Q: A glutamate on one of the target's helices meets an arginine, a valine and a lysine of the binder all at once. The target is the Fic family toxin component of a toxin-antitoxin system from Corynebacterium durum, possibly just one domain of it, and the binder is a 68-residue minibinder.

Target: MSEYKSIYELRGLIGLTPEQLLIIADEVCHQHHCSITNFSALCAASAVTTAAISGIDIHGGDLAAVEHELARVILVLKPLNKNNDVLAAVAVEVFHQVNA

Starting binder: SKPEIMRKIIKTLGRIKELMLERISLEAELAAKGGQDEEDKYKIMKVKRKIAKVLRKLVKLHLEYFAS

Predicted complex (target, then binder):
């Protein structure tokens, strides 16, 4: 049977800082010839990886739920003028692999 | 080739995770000391610079993998 994962154990997941999301976005922009046009969206994406983990009681799905919200926030808030689908894919993949 | 790029991703991922955990540990130690220790601040700055470099490499590798 799955075990309840305490709120304190969620602190073991490695969040993405705004600086790290900026690095990811900057690299996507260099390779796909686009630009960052909404820096506050990167801060919101970072908060999803830290705030959702720290304050939410999640059983067995906390990583996948955070990944889904991270992608959604990037696609909705659009940190870049284009290629936000590429940014979302790379950011989610980095987050997933660091925490899996 | 895709297999070669994936092997580089796995190696780089191991490095970035190690650095991210080191940064978190150093920032916790600095906070426990009241945020004033200059040697701790210097170590954190160095680790952040390493994270930036390795993270750019990791993102480039992912983009290469998706394009291959």
């Amino acid at each position: 049977m799955s075990e309840y994962k305490s709120i304190y154990e969620l602190r073991g997941l490695i969040g993405l800082t705004p600086e790290q999301l900026l690095i990811i976005a900057d690299e996507v922009c260099h390779q796909h010839h686009c630009s960052i046009t909404n820096f506050s969206a990167l801060c919101a994406a970072s908060a999803v990886t830290t705030a959702a983990i720290s304050g939410i009681d999640i059983h067995g799905g906390d990583l996948a739920a955070v990944e889904h919200e991270l992608a959604r926030v990037i696609l909705v808030l659009k940190p870049l003028n284009k290629n936000n689908d590429v940014l979302a894919a790379v950011a989610v993949e980095v987050f997933h692999q660091v925490n899996a | 080739s895709k297999p070669e790029i994936m092997r580089k991703i796995i190696k780089t991922l191991g490095r970035i995770k190690e650095l991210m955990l080191e940064r978190i540990s150093l920032e916790a130690e600095l906070a426990a000391k009241g945020g004033q220790d200059e040697e701790d601040k210097y170590k954190i700055m160095k680790v952040k610079r390493k994270i930036a470099k390795v993270l750019r490499k990791l993102v480039k590798l992912h983009l290469e993998y998706f394009a291959s």

What surrounds that glutamate?

A: It is target E27, which lies beside a nonpolar patch that includes target I24, V28, V90 and V94. The binder's second helix covers this patch, while its first reaches target I14, Q97 and V98. Every structure and outcome here is computed, not measured in an assay.

Q: How should the candidate with binder replacement R56K rank against the starting design?

A: Below it, by prediction. Binder R56 rests on target I23 and forms salt bridges with target D26 and E27, whereas the lysine candidate has no reliable placement. Lysine keeps the charge, so arginine's broader head may be what spans both acids.

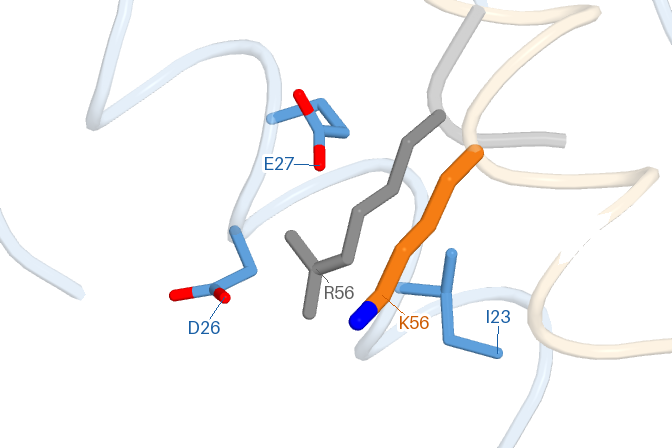
Binder R56K beside target I23, D26 and E27, with the old side chain gray, the new one orange and target residues blue. Dashes in these pictures mark polar contacts in a single prediction; the description keeps to bonds found in a majority of the models.

Q: Does binder I24Y damage the interface?

A: Yes, predicted binding suffers badly. The isoleucine only grazes target I14, and the tyrosine's placement is uncertain. The ring may be too bulky, but so faint a contact explains little.

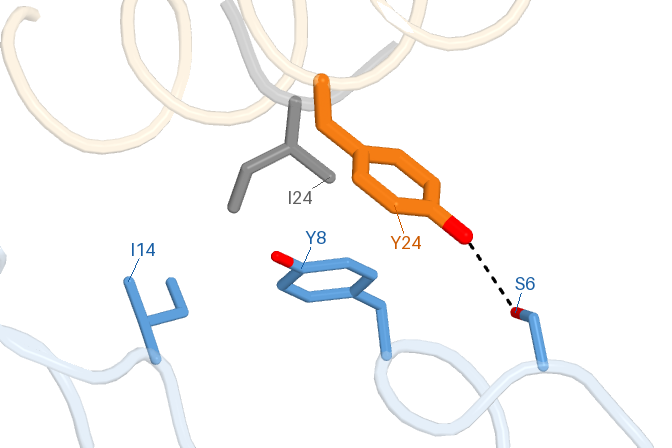
Binder I24Y near target S6, Y8 and I14.

Q: Does L55P weaken or strengthen predicted binding?

A: It is expected to weaken it greatly. Binder L55 lies against target Q20, I23 and I24, and no dependable arrangement emerges with proline. Proline probably both gives up that packing and disturbs the second helix, since it cannot donate a backbone hydrogen bond.

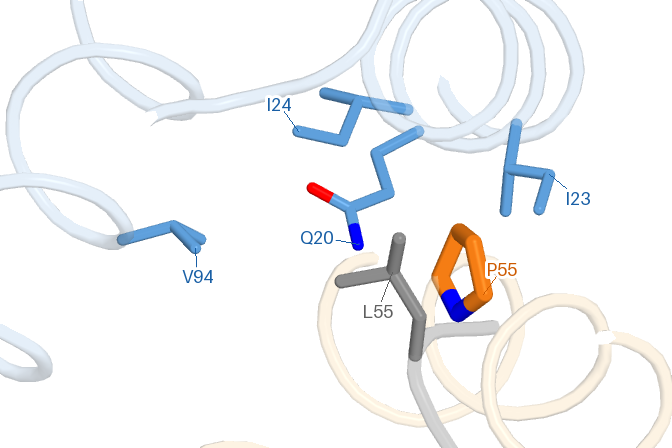
Binder L55P laid onto the earlier design's pose, with target Q20, I23, I24 and V94.

Q: Does L55A with L63Q enhance binding?

A: No, modelled binding drops sharply, and the pose is unresolved. Alanine shortens the side chain facing target Q20, I23 and I24, while glutamine puts a polar group where binder L63 meets target V28, Q31 and V90. Either could cost nonpolar packing.

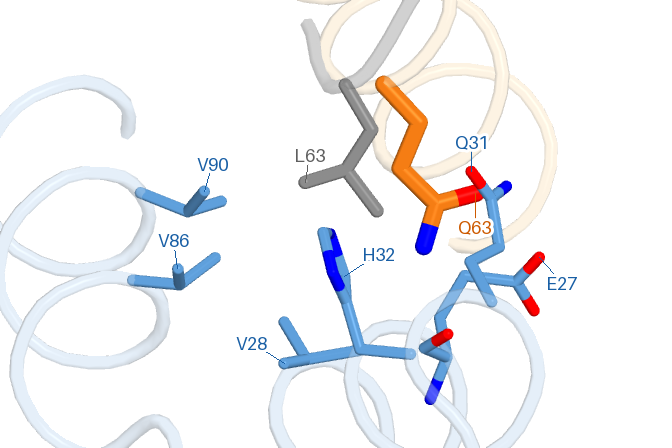
Binder L63Q laid onto the earlier design's pose, near target V28, Q31 and V90.

Q: Where does binder L21F with I24S rank against the current lead?

A: Below it in the predictions. Binder L21 leans on target I14, which binder I24 just brushes, and neither new residue can be placed with confidence. The pair may cover that isoleucine less well.

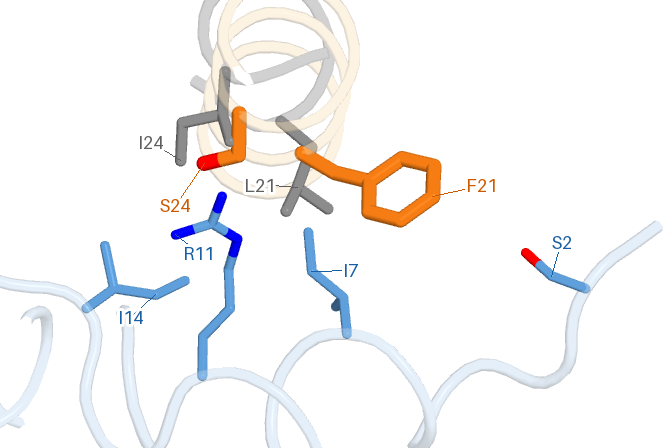
Binder L21F and I24S with target S2, I7, R11 and I14.

Q: Is the interface harmed by binder I24Q with V59H?

A: Yes, binding is expected to suffer severely. Binder V59 nestles among target I24, E27 and V90, a space that may not suit a larger, polar ring. The new geometry is uncertain, though, and I24Q, next to target I14, may contribute.

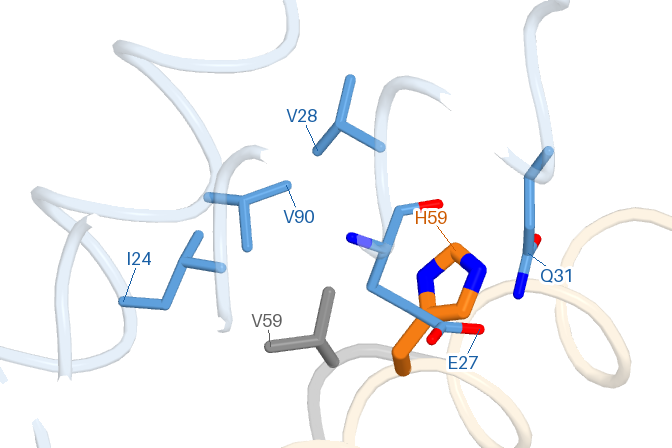
Binder V59H laid onto the earlier design's pose, among target I24, E27 and V90.

Q: Is binding weaker or stronger with H62I?

A: Much stronger, as modelled, and this candidate becomes the current lead. Binder H62 touches target E93 and hydrogen-bonds to target Q97. Isoleucine gives up that bond, keeps E93 and adds target V90, suggesting that nonpolar packing is worth more here. Elsewhere, binder I24 gains target Y8 and E9, and binder A28 gains target Y4.

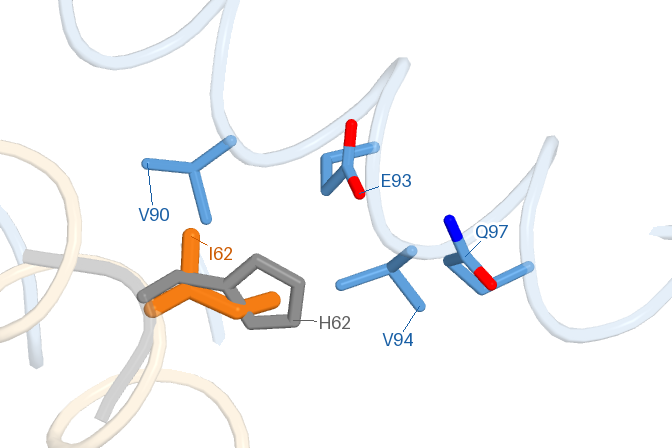
Binder H62I with target V90, E93, V94 and Q97.

Q: Does K60R improve binding?

A: No, computed binding is about the same, so the current lead stays. Both side chains lie against target E27, and arginine adds a salt bridge to it, while binder A28 loses target Y4. The gain and loss may offset each other.

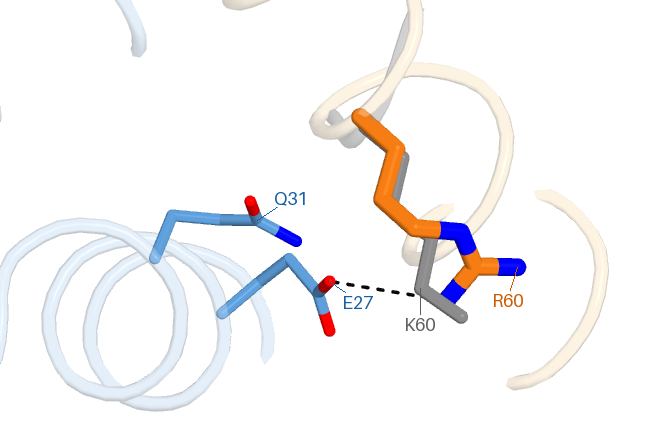
Binder K60R beside target E27 and Q31.

Q: How does binder M20F with E27R compare with the current lead?

A: It is predicted to rank far below. Binder M20 sits on target I14 and V98; phenylalanine keeps V98 but trades I14 for target L13 and Q20. Binder K17 and L21 also lose I14, and binder I24 loses target Y8, although K17 gains a hydrogen bond to the backbone of target Q97. Uncovering I14 is a plausible cause. Binder position 27 makes no lasting contact either way, but its charge reversal could still matter.

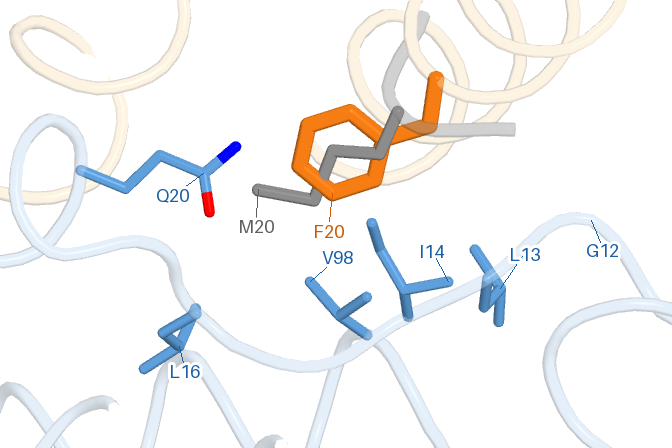
Binder M20F with target L13, I14, Q20 and V98.

Q: Do I51Y and R56S together damage the interface?

A: Yes, predicted binding suffers heavily, with no trustworthy pose. Serine cannot replace the salt bridges from binder R56 to target D26 and E27, and tyrosine adds bulk where binder I51 skims target Q20. Their effects cannot be separated.

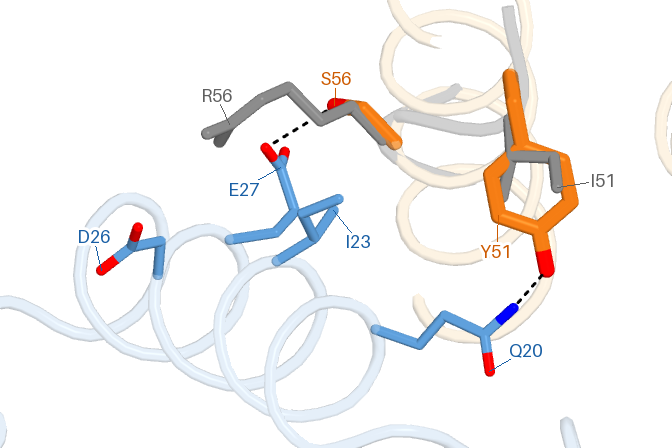
Binder R56S and I51Y with target Q20, I23, D26 and E27.

Q: Does L63S weaken or strengthen binding?

A: It weakens modelled binding greatly. Binder L63 covers target V28, Q31 and V90, and the serine candidate finds no clear placement. A small polar side chain probably leaves those valines exposed, which also fits the earlier result involving L63Q.

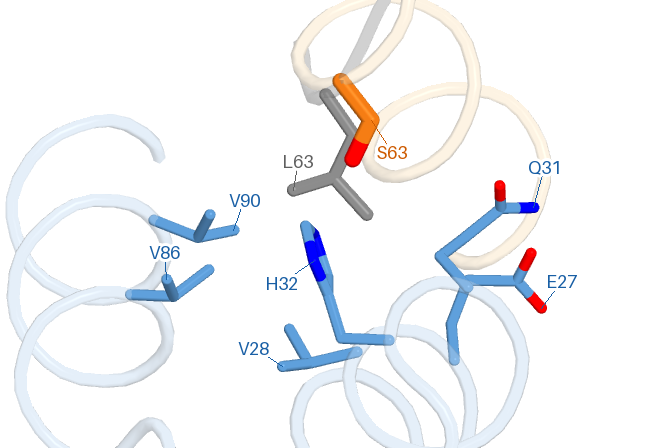
Binder L63S near target V28, Q31 and V90.

Q: Is binding enhanced by M20Y with A52V?

A: No, it is predicted to fall steeply, and the arrangement is uncertain. Tyrosine replaces the flexible methionine between target I14 and V98, while valine enlarges a residue that hardly reaches target I23. Crowding is possible at either spot.

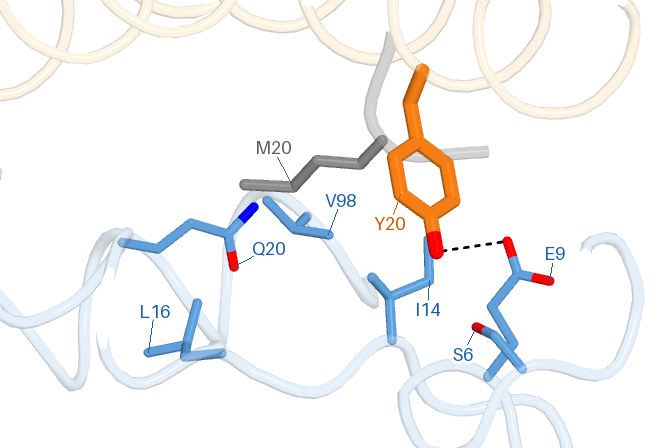
Binder M20Y near target I14, L16, Q20 and V98.

Q: How should binder I24M with F66I be ranked?

A: Far below the current lead, by prediction. Methionine keeps target Y8 and I14 but drops target E9. Binder F66 rests on target A89 and V90, whereas isoleucine holds no consistent contact, perhaps for lack of reach. Binder A28 and A31 also lose target Y4, so both helices shed contacts.

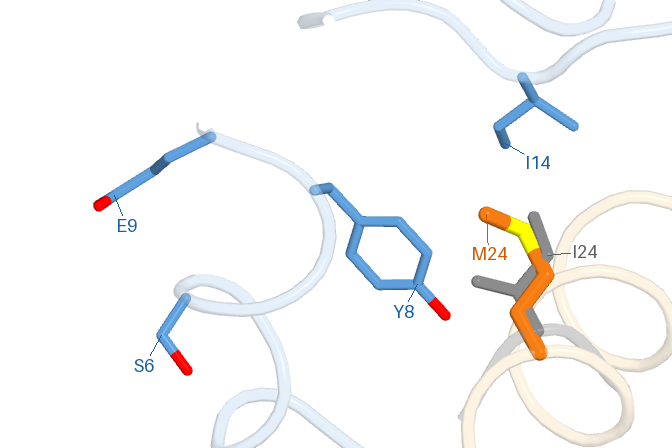
Binder I24M with target S6, Y8, E9 and I14.

Q: Does A28Y with R56E hurt the interface?

A: Yes, computed binding suffers greatly, and neither residue has a reliable position. R56E puts a negative charge where arginine pairs with target D26 and E27, so repulsion is likely. Tyrosine may also crowd target Y4, which binder A28 touches.

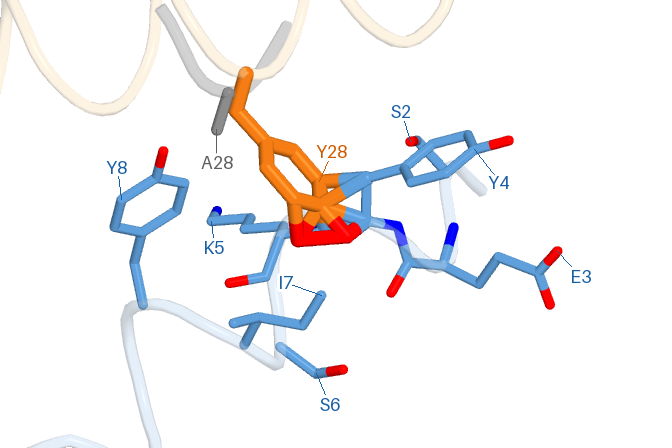
Binder A28Y beside the target stretch from S2 to Y8, including Y4.

Q: Is binding weakened or strengthened by I62L with L63M?

A: Weakened, in the predictions. Binder position 62 keeps target E93 and position 63 keeps target V28 and Q31, adding H32, but both lose target V90. Binder I24 also loses target Y8 and E9, and binder A28 loses target Y4. Both replacements are nonpolar, so shape seems to matter around V90.

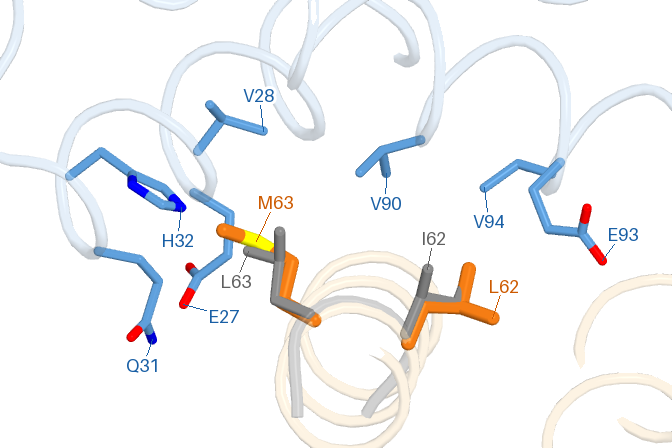
Binder I62L and L63M with target V28, Q31, H32, V90 and E93.

Q: Does A52Q enhance binding?

A: No, it sharply reduces predicted binding. Glutamine settles against target I23, which alanine scarcely touches, but binder I24 loses target E9, and binder A28 and A31 lose target Y4. The longer side chain may shift the binder, gaining a local contact at the expense of others.

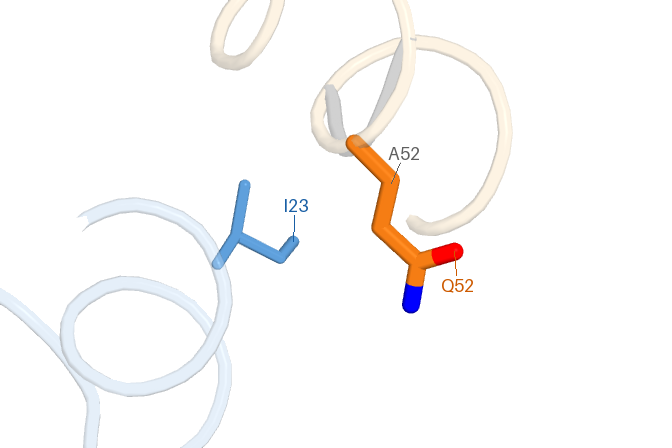
Binder A52Q beside target I23.

Q: Where does I16L with K60R rank?

A: Above the current lead, as computed, and both replacements carry forward. Binder I16 grazes target V98, and leucine lightly touches target V94 too. Arginine again adds a salt bridge to target E27, while binder L13 gains target V98 and binder L55 gains target V94. Since K60R alone comes out level, I16L probably makes the difference, by itself or with the arginine.

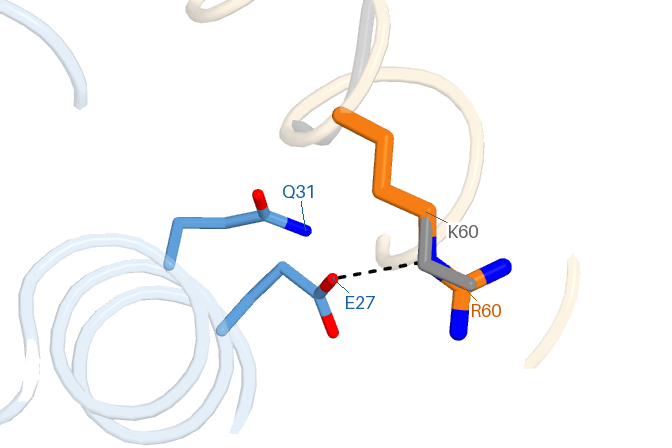
Binder K60R with target E27 and Q31.

Q: Does binder L13G with F66M damage the interface?

A: No, binding is expected to benefit, and both replacements are kept. Glycine only skims target Q97 and V98, which the leucine lies against, and methionine retains the phenylalanine's contact with target A89. Binder I9, L16 and I62 gain packing against target Q97, V98 and V94, respectively. Binder K17 loses its hydrogen bond to the backbone of target V98, and binder A28 loses target Y4. Less bulk may let the helices settle closer, but neither replacement can be credited alone.

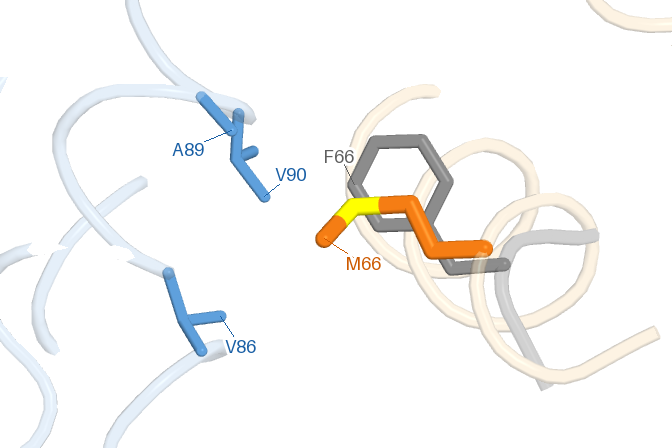
Binder F66M with target V86, A89 and V90.

Q: Which candidate ranks highest overall?

A: The one carrying L13G, I16L, K60R, H62I and F66M. It has a confidently modelled interface and is predicted to bind far better than the start.

Its sequence: SKPEIMRKIIKTGGRLKELMLERISLEAELAAKGGQDEEDKYKIMKVKRKIAKVLRKLVRLILEYMAS

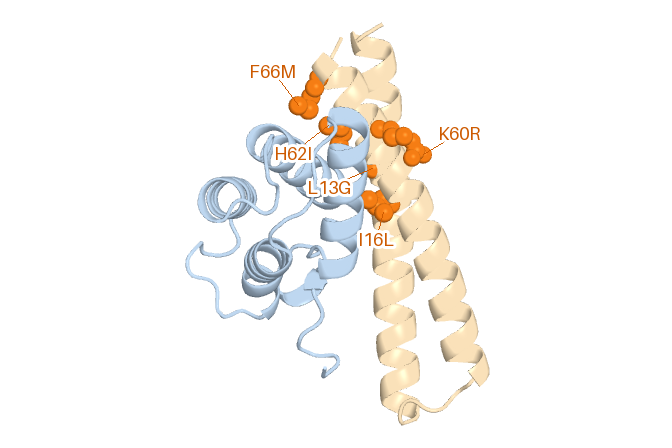
The whole final complex, with the target pale blue, the binder pale orange and side chains that differ from the start as orange spheres.

Q: What does this target want from a binder?

A: The predictions favor a closely fitted nonpolar face on the second helix, with binder L55, L58, V59, I62 and L63 over the patch around target I24, V90 and V94. Single replacements support isoleucine over histidine at 62 and leucine over serine at 63. Alongside that face, target D26 and E27 favor arginine at binder 56, even over lysine, while either suits 60. Phenylalanine or methionine at binder 66 reaches target A89.

On the first helix, the favored design keeps binder K17, M20 and L21 on target I14, binder L16 on target V98 and binder I9 on target Q97, with glycine at 13. The predictions argue against proline at binder 55, glutamine at 52 and tyrosine at 24. They also disfavor aromatic rings at binder 20, histidine at 59, isoleucine at 66 and serine or glutamate at 56, though that evidence comes only from paired replacements.